# Side-chain substitutions in a nanobody against toxin CcdB

Target, toxin CcdB from Pseudomonadota: MRCNAPRANGRPSLRRTAPSPTSSPHLLTDQFDVYANVGQNKNIPYVVVVQSKIFDAAPRRVVIPLVRKSTQSPTPSRVTPELTVAGHSVILQPLETTSVPLAVLNKPAGTLKDQGQLIIDALEELFTRSFG

Starting nanobody (both chains are numbered sequentially): QVQLVETGGGLVQAGGSLRLSCAASGNISSIYALGWYRQAPGKQRELVAAIYDGGSTNYADSVQGRFTISRDNAKNAVYLQMNSLTPEDTAVYFCNAIKLHDDWIGSDDEYWGQGTQVTVSS

Every structure and binding outcome here is a computational prediction, not a measurement.

## 1. Y32F and Y52R

The starting design is the reference. Its Y32, in CDR1, rests against target V38 and V104 and hydrogen-bonds to N106. Its Y52, in CDR2, touches target A103 and N106 and hydrogen-bonds to the A103 backbone.

The pair is predicted to weaken binding and is dropped. F32 keeps the valine contacts but lacks the hydroxyl to bond with N106, while R52 keeps the backbone bond but no longer packs against A103. Either loss could be responsible.

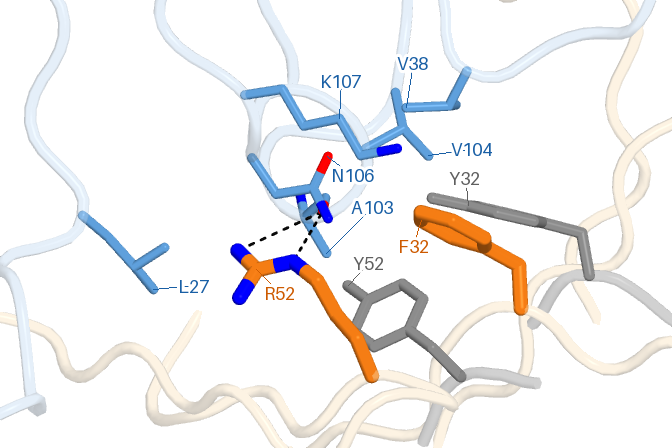
Y32F and Y52R near target V38, A103, V104 and N106, with old side chains gray, new ones orange and target residues blue. Only one of the repeated predictions is pictured each time, with dashes for its possible hydrogen bonds; some don't hold up in repeat predictions, and the text doesn't count them.

## 2. D103S and I105R

Both positions lie in CDR3. Binder D103 touches target N41 and bonds to it backbone to backbone. Binder I105 sits among target N37, V38, V47, V100 and V104, with a backbone hydrogen bond to N37.

Predicted binding is essentially unchanged, so the reference stays. The nanobody shifts, S103 has no stable contact, and R105 forms a salt bridge with target E96. The new charge pair may offset the lost contacts.

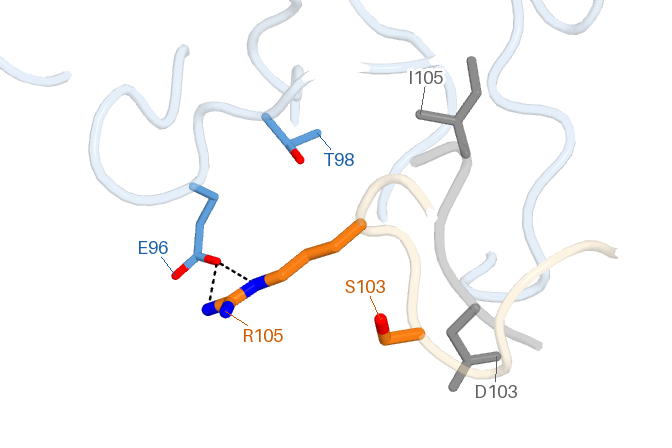
D103S and I105R with target E96 and T98, the old binder overlaid on the new pose.

## 3. D102L and D103W

Two CDR3 aspartates become hydrophobic. Binder D102 only grazes target G39 and Q40, whereas D103 engages N41.

This variant is predicted to weaken binding and is set aside. Neither new residue finds a lasting partner, and binder I105 loses its packing against target N37, V38 and V104. Bulky groups beside this polar target loop may displace CDR3, though their separate effects are unknown.

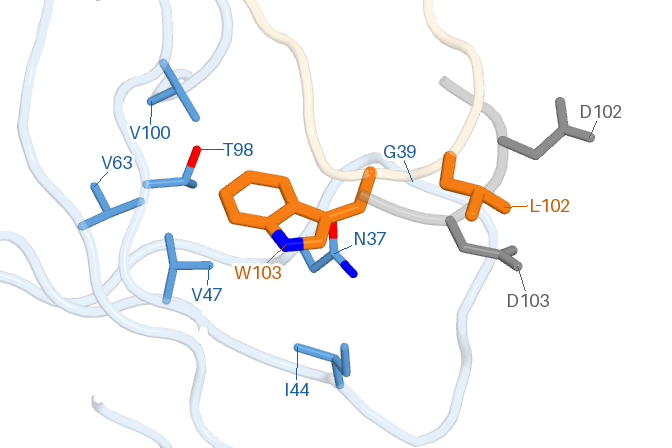
D102L and D103W with target N37, G39, I44 and V47, the old binder overlaid on the new pose.

## 4. N58P

Binder N58, in CDR2, lies against L27 in a target loop.

Proline here is predicted to weaken binding severely, and the variant, which cannot be placed reliably on the target, is discarded. Proline lacks a backbone NH and restricts backbone angles, so it may distort the nanobody's local structure, a larger problem than losing the L27 contact.

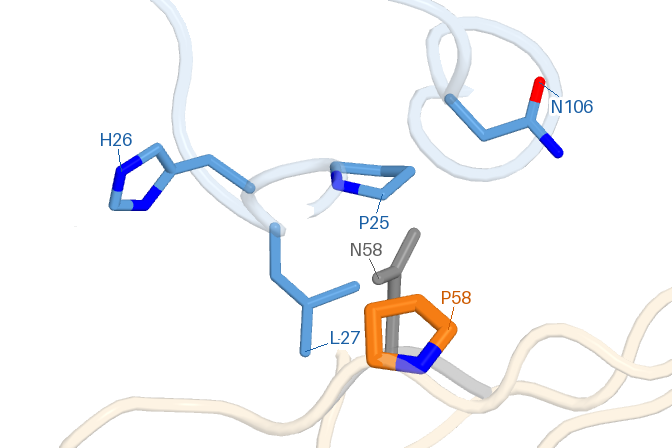
N58P beside target P25, H26 and L27.

## 5. D102G

This substitution removes the side chain of binder D102, which only brushes target G39 and Q40.

The change makes little difference to predicted binding and is not kept. G102 bonds backbone to backbone with target Q40, while binder I105 stops packing against N37. The aspartate side chain seems dispensable.

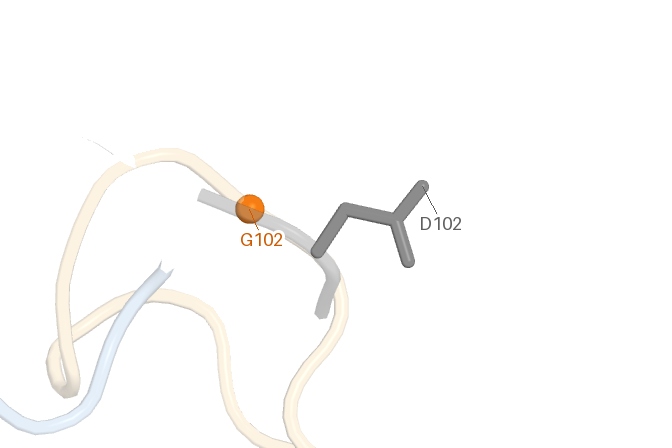
D102G, with no target residue near enough to draw.

## 6. I105F

An aromatic ring replaces binder I105, which contacts target N37 and the cluster of V38, V47, V100 and V104.

Predicted binding holds steady, and the reference stands. F105 still touches target V47 but otherwise lies against P65 and T98, without the N37 hydrogen bond. Binder W104 loses target I44. The loop apparently trades one set of contacts for a comparable one.

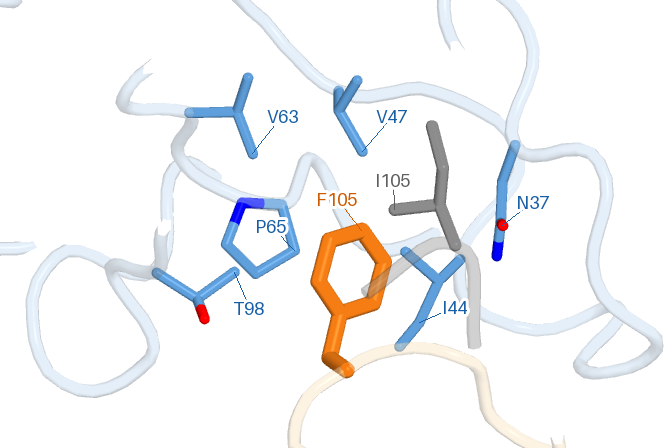
I105F with target N37, V47, P65 and T98, the old binder overlaid on the new pose.

## 7. E110D

Binder E110, late in CDR3, forms a salt bridge with target R60 and packs against P101. Aspartate has the same charge but is a methylene shorter.

The shortening is predicted to weaken binding, so glutamate stays. D110 still pairs with R60, and binder D108 joins it, but position 110 no longer touches P101. Charge alone seems insufficient: glutamate probably also contributes through its longer aliphatic stem.

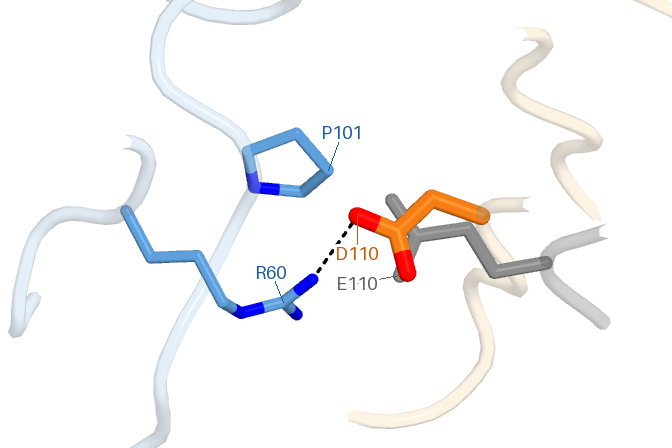
E110D beside target R60 and P101.

## 8. Y32T

Threonine keeps a hydroxyl but removes the ring of binder Y32, which covers target V38 and V104 and bonds to N106.

On its own, this substitution is predicted to weaken binding, and it is rejected. T32 scarcely reaches V38 and loses both other partners. Tyrosine likely suits the site because its ring covers nonpolar surface while holding the hydroxyl far enough out to meet N106.

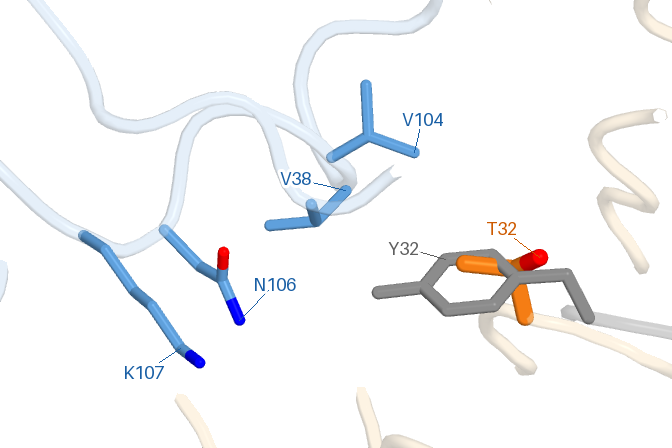
Y32T with target V38, V104 and N106.

## 9. I98F

Binder I98, near the start of CDR3, packs against target P101 and V104.

Phenylalanine is predicted to weaken binding and is not adopted. F98 touches the same residues, so the contacts do not explain the result. A flat ring may simply fit less well than a branched aliphatic chain.

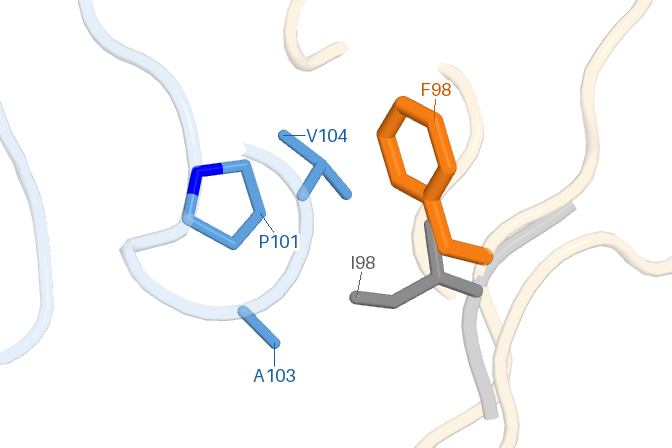
I98F with target P101, A103 and V104.

## 10. I105S

Small, polar serine replaces binder I105, which lies against target N37 and the valine cluster.

Binding is predicted to stay about level, leaving the reference in place. S105 makes a backbone hydrogen bond to target T98, binder W104 picks up N37, and binder D103 lets go of N41. With arginine and phenylalanine also tolerated, this version of CDR3 seems able to rearrange around quite different residues at 105.

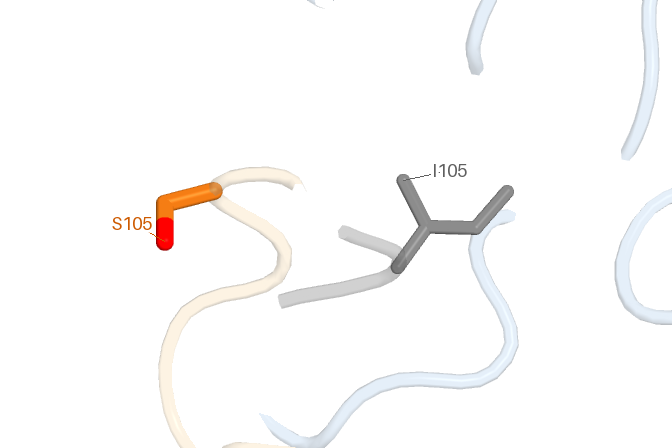
I105S, with the old binder overlaid on the new pose and no target residue near enough to draw.

## 11. Y32H and G106N

Binder Y32 spans target V38, V104 and N106. Binder G106, in CDR3, makes only glancing contact with target V100.

Together these substitutions are predicted to weaken binding drastically, leaving no trustworthy binding arrangement, and both are dropped. Histidine is shorter and more polar than tyrosine, and asparagine may crowd a loop that relies on glycine's flexibility. Neither can be singled out.

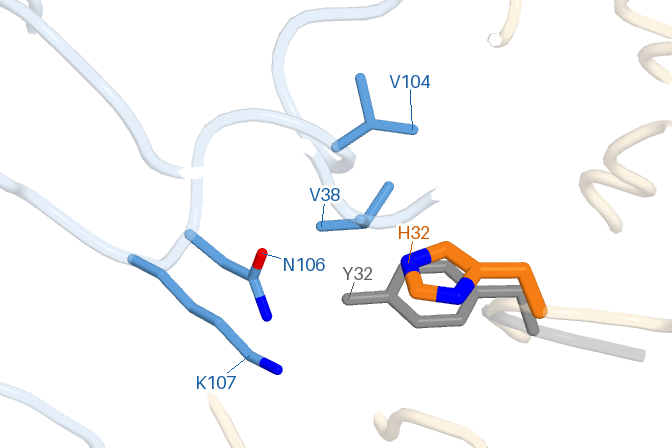
Y32H with target V38, V104 and N106.

## 12. A33V

Binder A33 follows Y32 in CDR1 and has no consistent contact with the target.

Valine is predicted to strengthen binding, and this variant becomes the reference. V33 reaches A103 on a target helix, and neighboring Y32 now also packs against target N106, although binder D103 loses its packing on N41. The added methyl groups probably fill a small nonpolar gap without displacing the tyrosines.

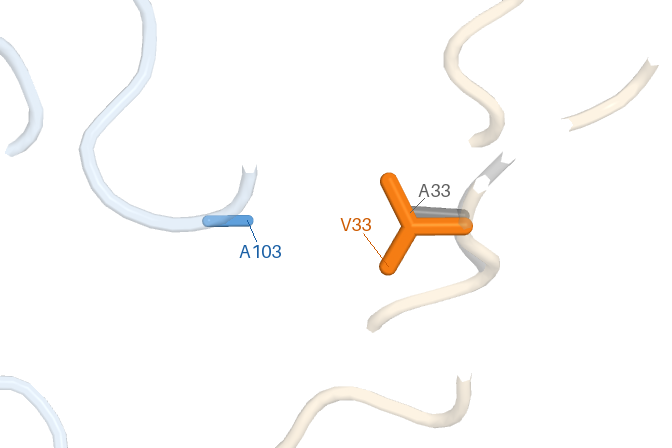
A33V beside target A103.

## 13. D102V and E110D

In the A33V reference, binder D102 skims target Q40 and N41, while E110 engages R60 and P101.

The combination is predicted to weaken binding and goes no further. V102 packs against Q40 and shares a backbone hydrogen bond with it. D110 again keeps the salt bridge but loses P101. Since E110D was unfavorable alone, it is the likelier cause, and the effect of V102 remains unclear.

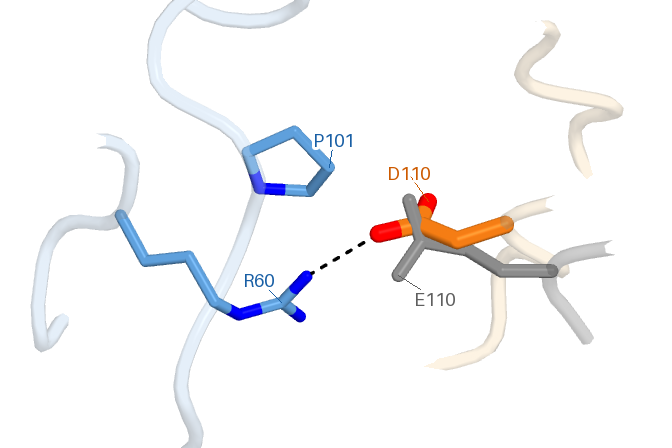
E110D with target R60 and P101.

## 14. D108V

Binder D108, in CDR3, makes only marginal contact with target P101 and V104.

This substitution is predicted to strengthen binding and joins A33V in the reference. V108 packs against P101, while binder I105 gives up target V100. A carboxylate is costly to strip of water beside nonpolar residues, so the similarly sized, hydrophobic valine is plausibly a better match.

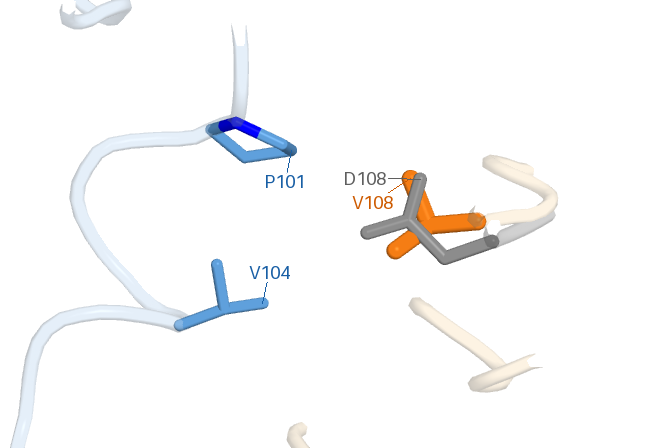
D108V beside target P101 and V104.

## 15. D102E and W104Y

In the current reference, binder D102 bonds backbone to backbone with target Q40. Binder W104, also in CDR3, lies across target I44, V47, P65 and T98.

The pair is predicted to strengthen binding, and both are carried forward. Y104 retains only I44 and V47, and E102 makes a backbone hydrogen bond to target N41. Binder D103 exchanges its backbone-to-backbone bonds with Q40 and N41 for a backbone bond to N37 and packing against V38. The smaller ring may let the loop settle more favorably, but neither substitution is tested alone.

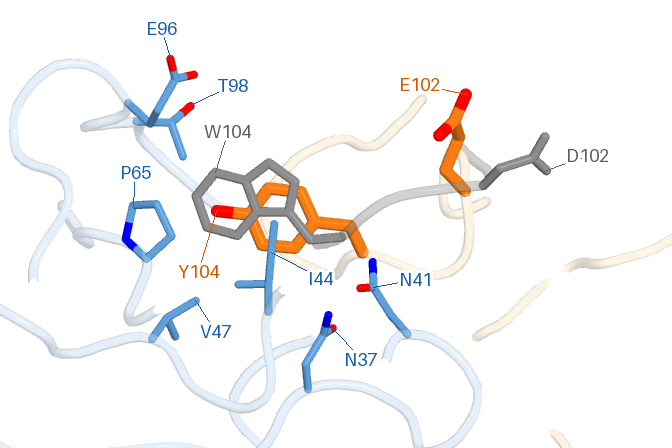
D102E and W104Y with target N37, N41, I44, V47, P65 and T98.

## 16. Y32E and Y52F

Binder Y32 still covers target V38 and V104 and bonds to N106. Binder Y52 touches target A103 and N106 and bonds to the A103 backbone.

Replacing both is predicted to weaken binding, so the tyrosines stay. The nanobody shifts, E32 hardly contacts V38, and F52 moves onto V38 and V104, keeping N106 but losing the hydrogen bond. Binder V33 also loses target A103. Both a charge beside the valines and the missing hydroxyl at 52 could contribute.

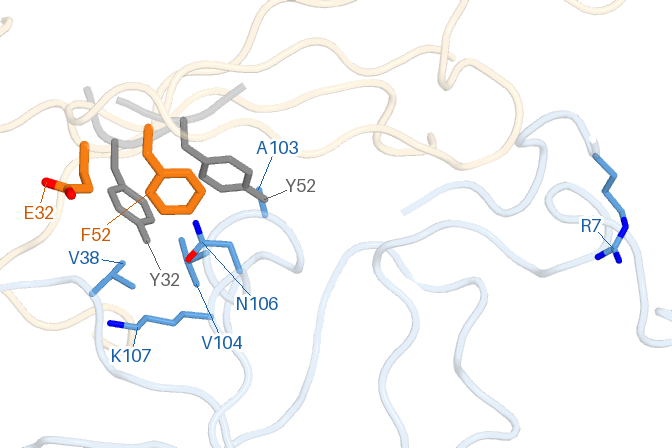
Y32E and Y52F with target V38, A103, V104 and N106.

## 17. I105L

Binder I105 now packs against target N37, V47 and V104, with a backbone bond to N37. Leucine differs only in where the side chain branches.

The swap is predicted to weaken binding and is not retained. The leucine keeps those contacts and adds the target's L105, but binder D103 loses target V38 and binder Y104 loses V47. Earlier substitutions here were neutral in a different CDR3 sequence, so the revised loop may accommodate change less readily.

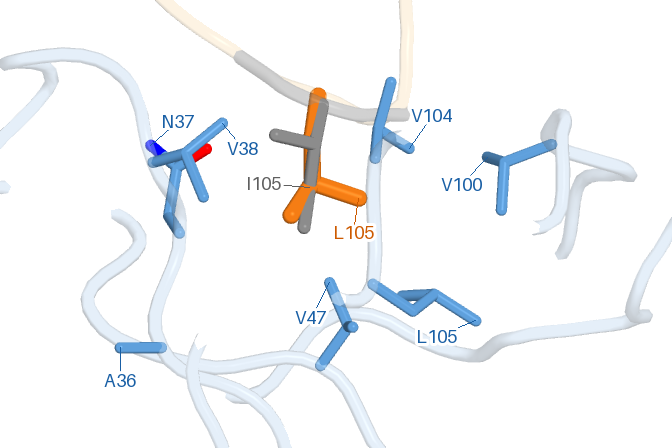
I105L with target N37, V38, V47, V104 and L105.

## The resulting design and what CcdB favors

The best design comes from variant 15 and carries A33V, D102E, W104Y and D108V. It is predicted to bind far more strongly than the starting nanobody, with a confidently modelled interface.

Final sequence: QVQLVETGGGLVQAGGSLRLSCAASGNISSIYVLGWYRQAPGKQRELVAAIYDGGSTNYADSVQGRFTISRDNAKNAVYLQMNSLTPEDTAVYFCNAIKLHEDYIGSVDEYWGQGTQVTVSS

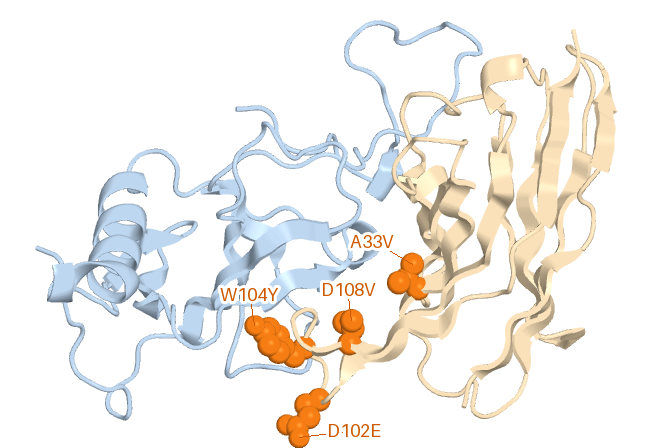
The final complex, with the target pale blue, the binder pale orange and side chains that differ from the start as orange spheres.

The predictions favor compact aliphatic side chains against the target's P101, A103 and V104: binder V33, I98 and V108. They also favor tyrosine at binder position 32, covering target V38 and V104 while bonding to N106, and at 52, bonding to the A103 backbone, although 52 is never changed alone. At binder position 110, glutamate provides both the charge for target R60 and the reach for P101.

Binder residues 102 to 105 meet target N37 and N41 through backbone hydrogen bonds, and I44 and V47 through nonpolar packing. Here the predictions favor E102 and Y104 as a pair, with D103 and I105 retained. Binder L47 and N58 cover target L27, and L100 adds packing on V38.

The modelled results argue against proline at binder position 58, phenylalanine at 98, aspartate at 110, a short side chain at 32 and leucine at 105 in the final loop. They also disfavor bulky hydrophobic residues at both 102 and 103 and, strongly, the combination of Y32H and G106N.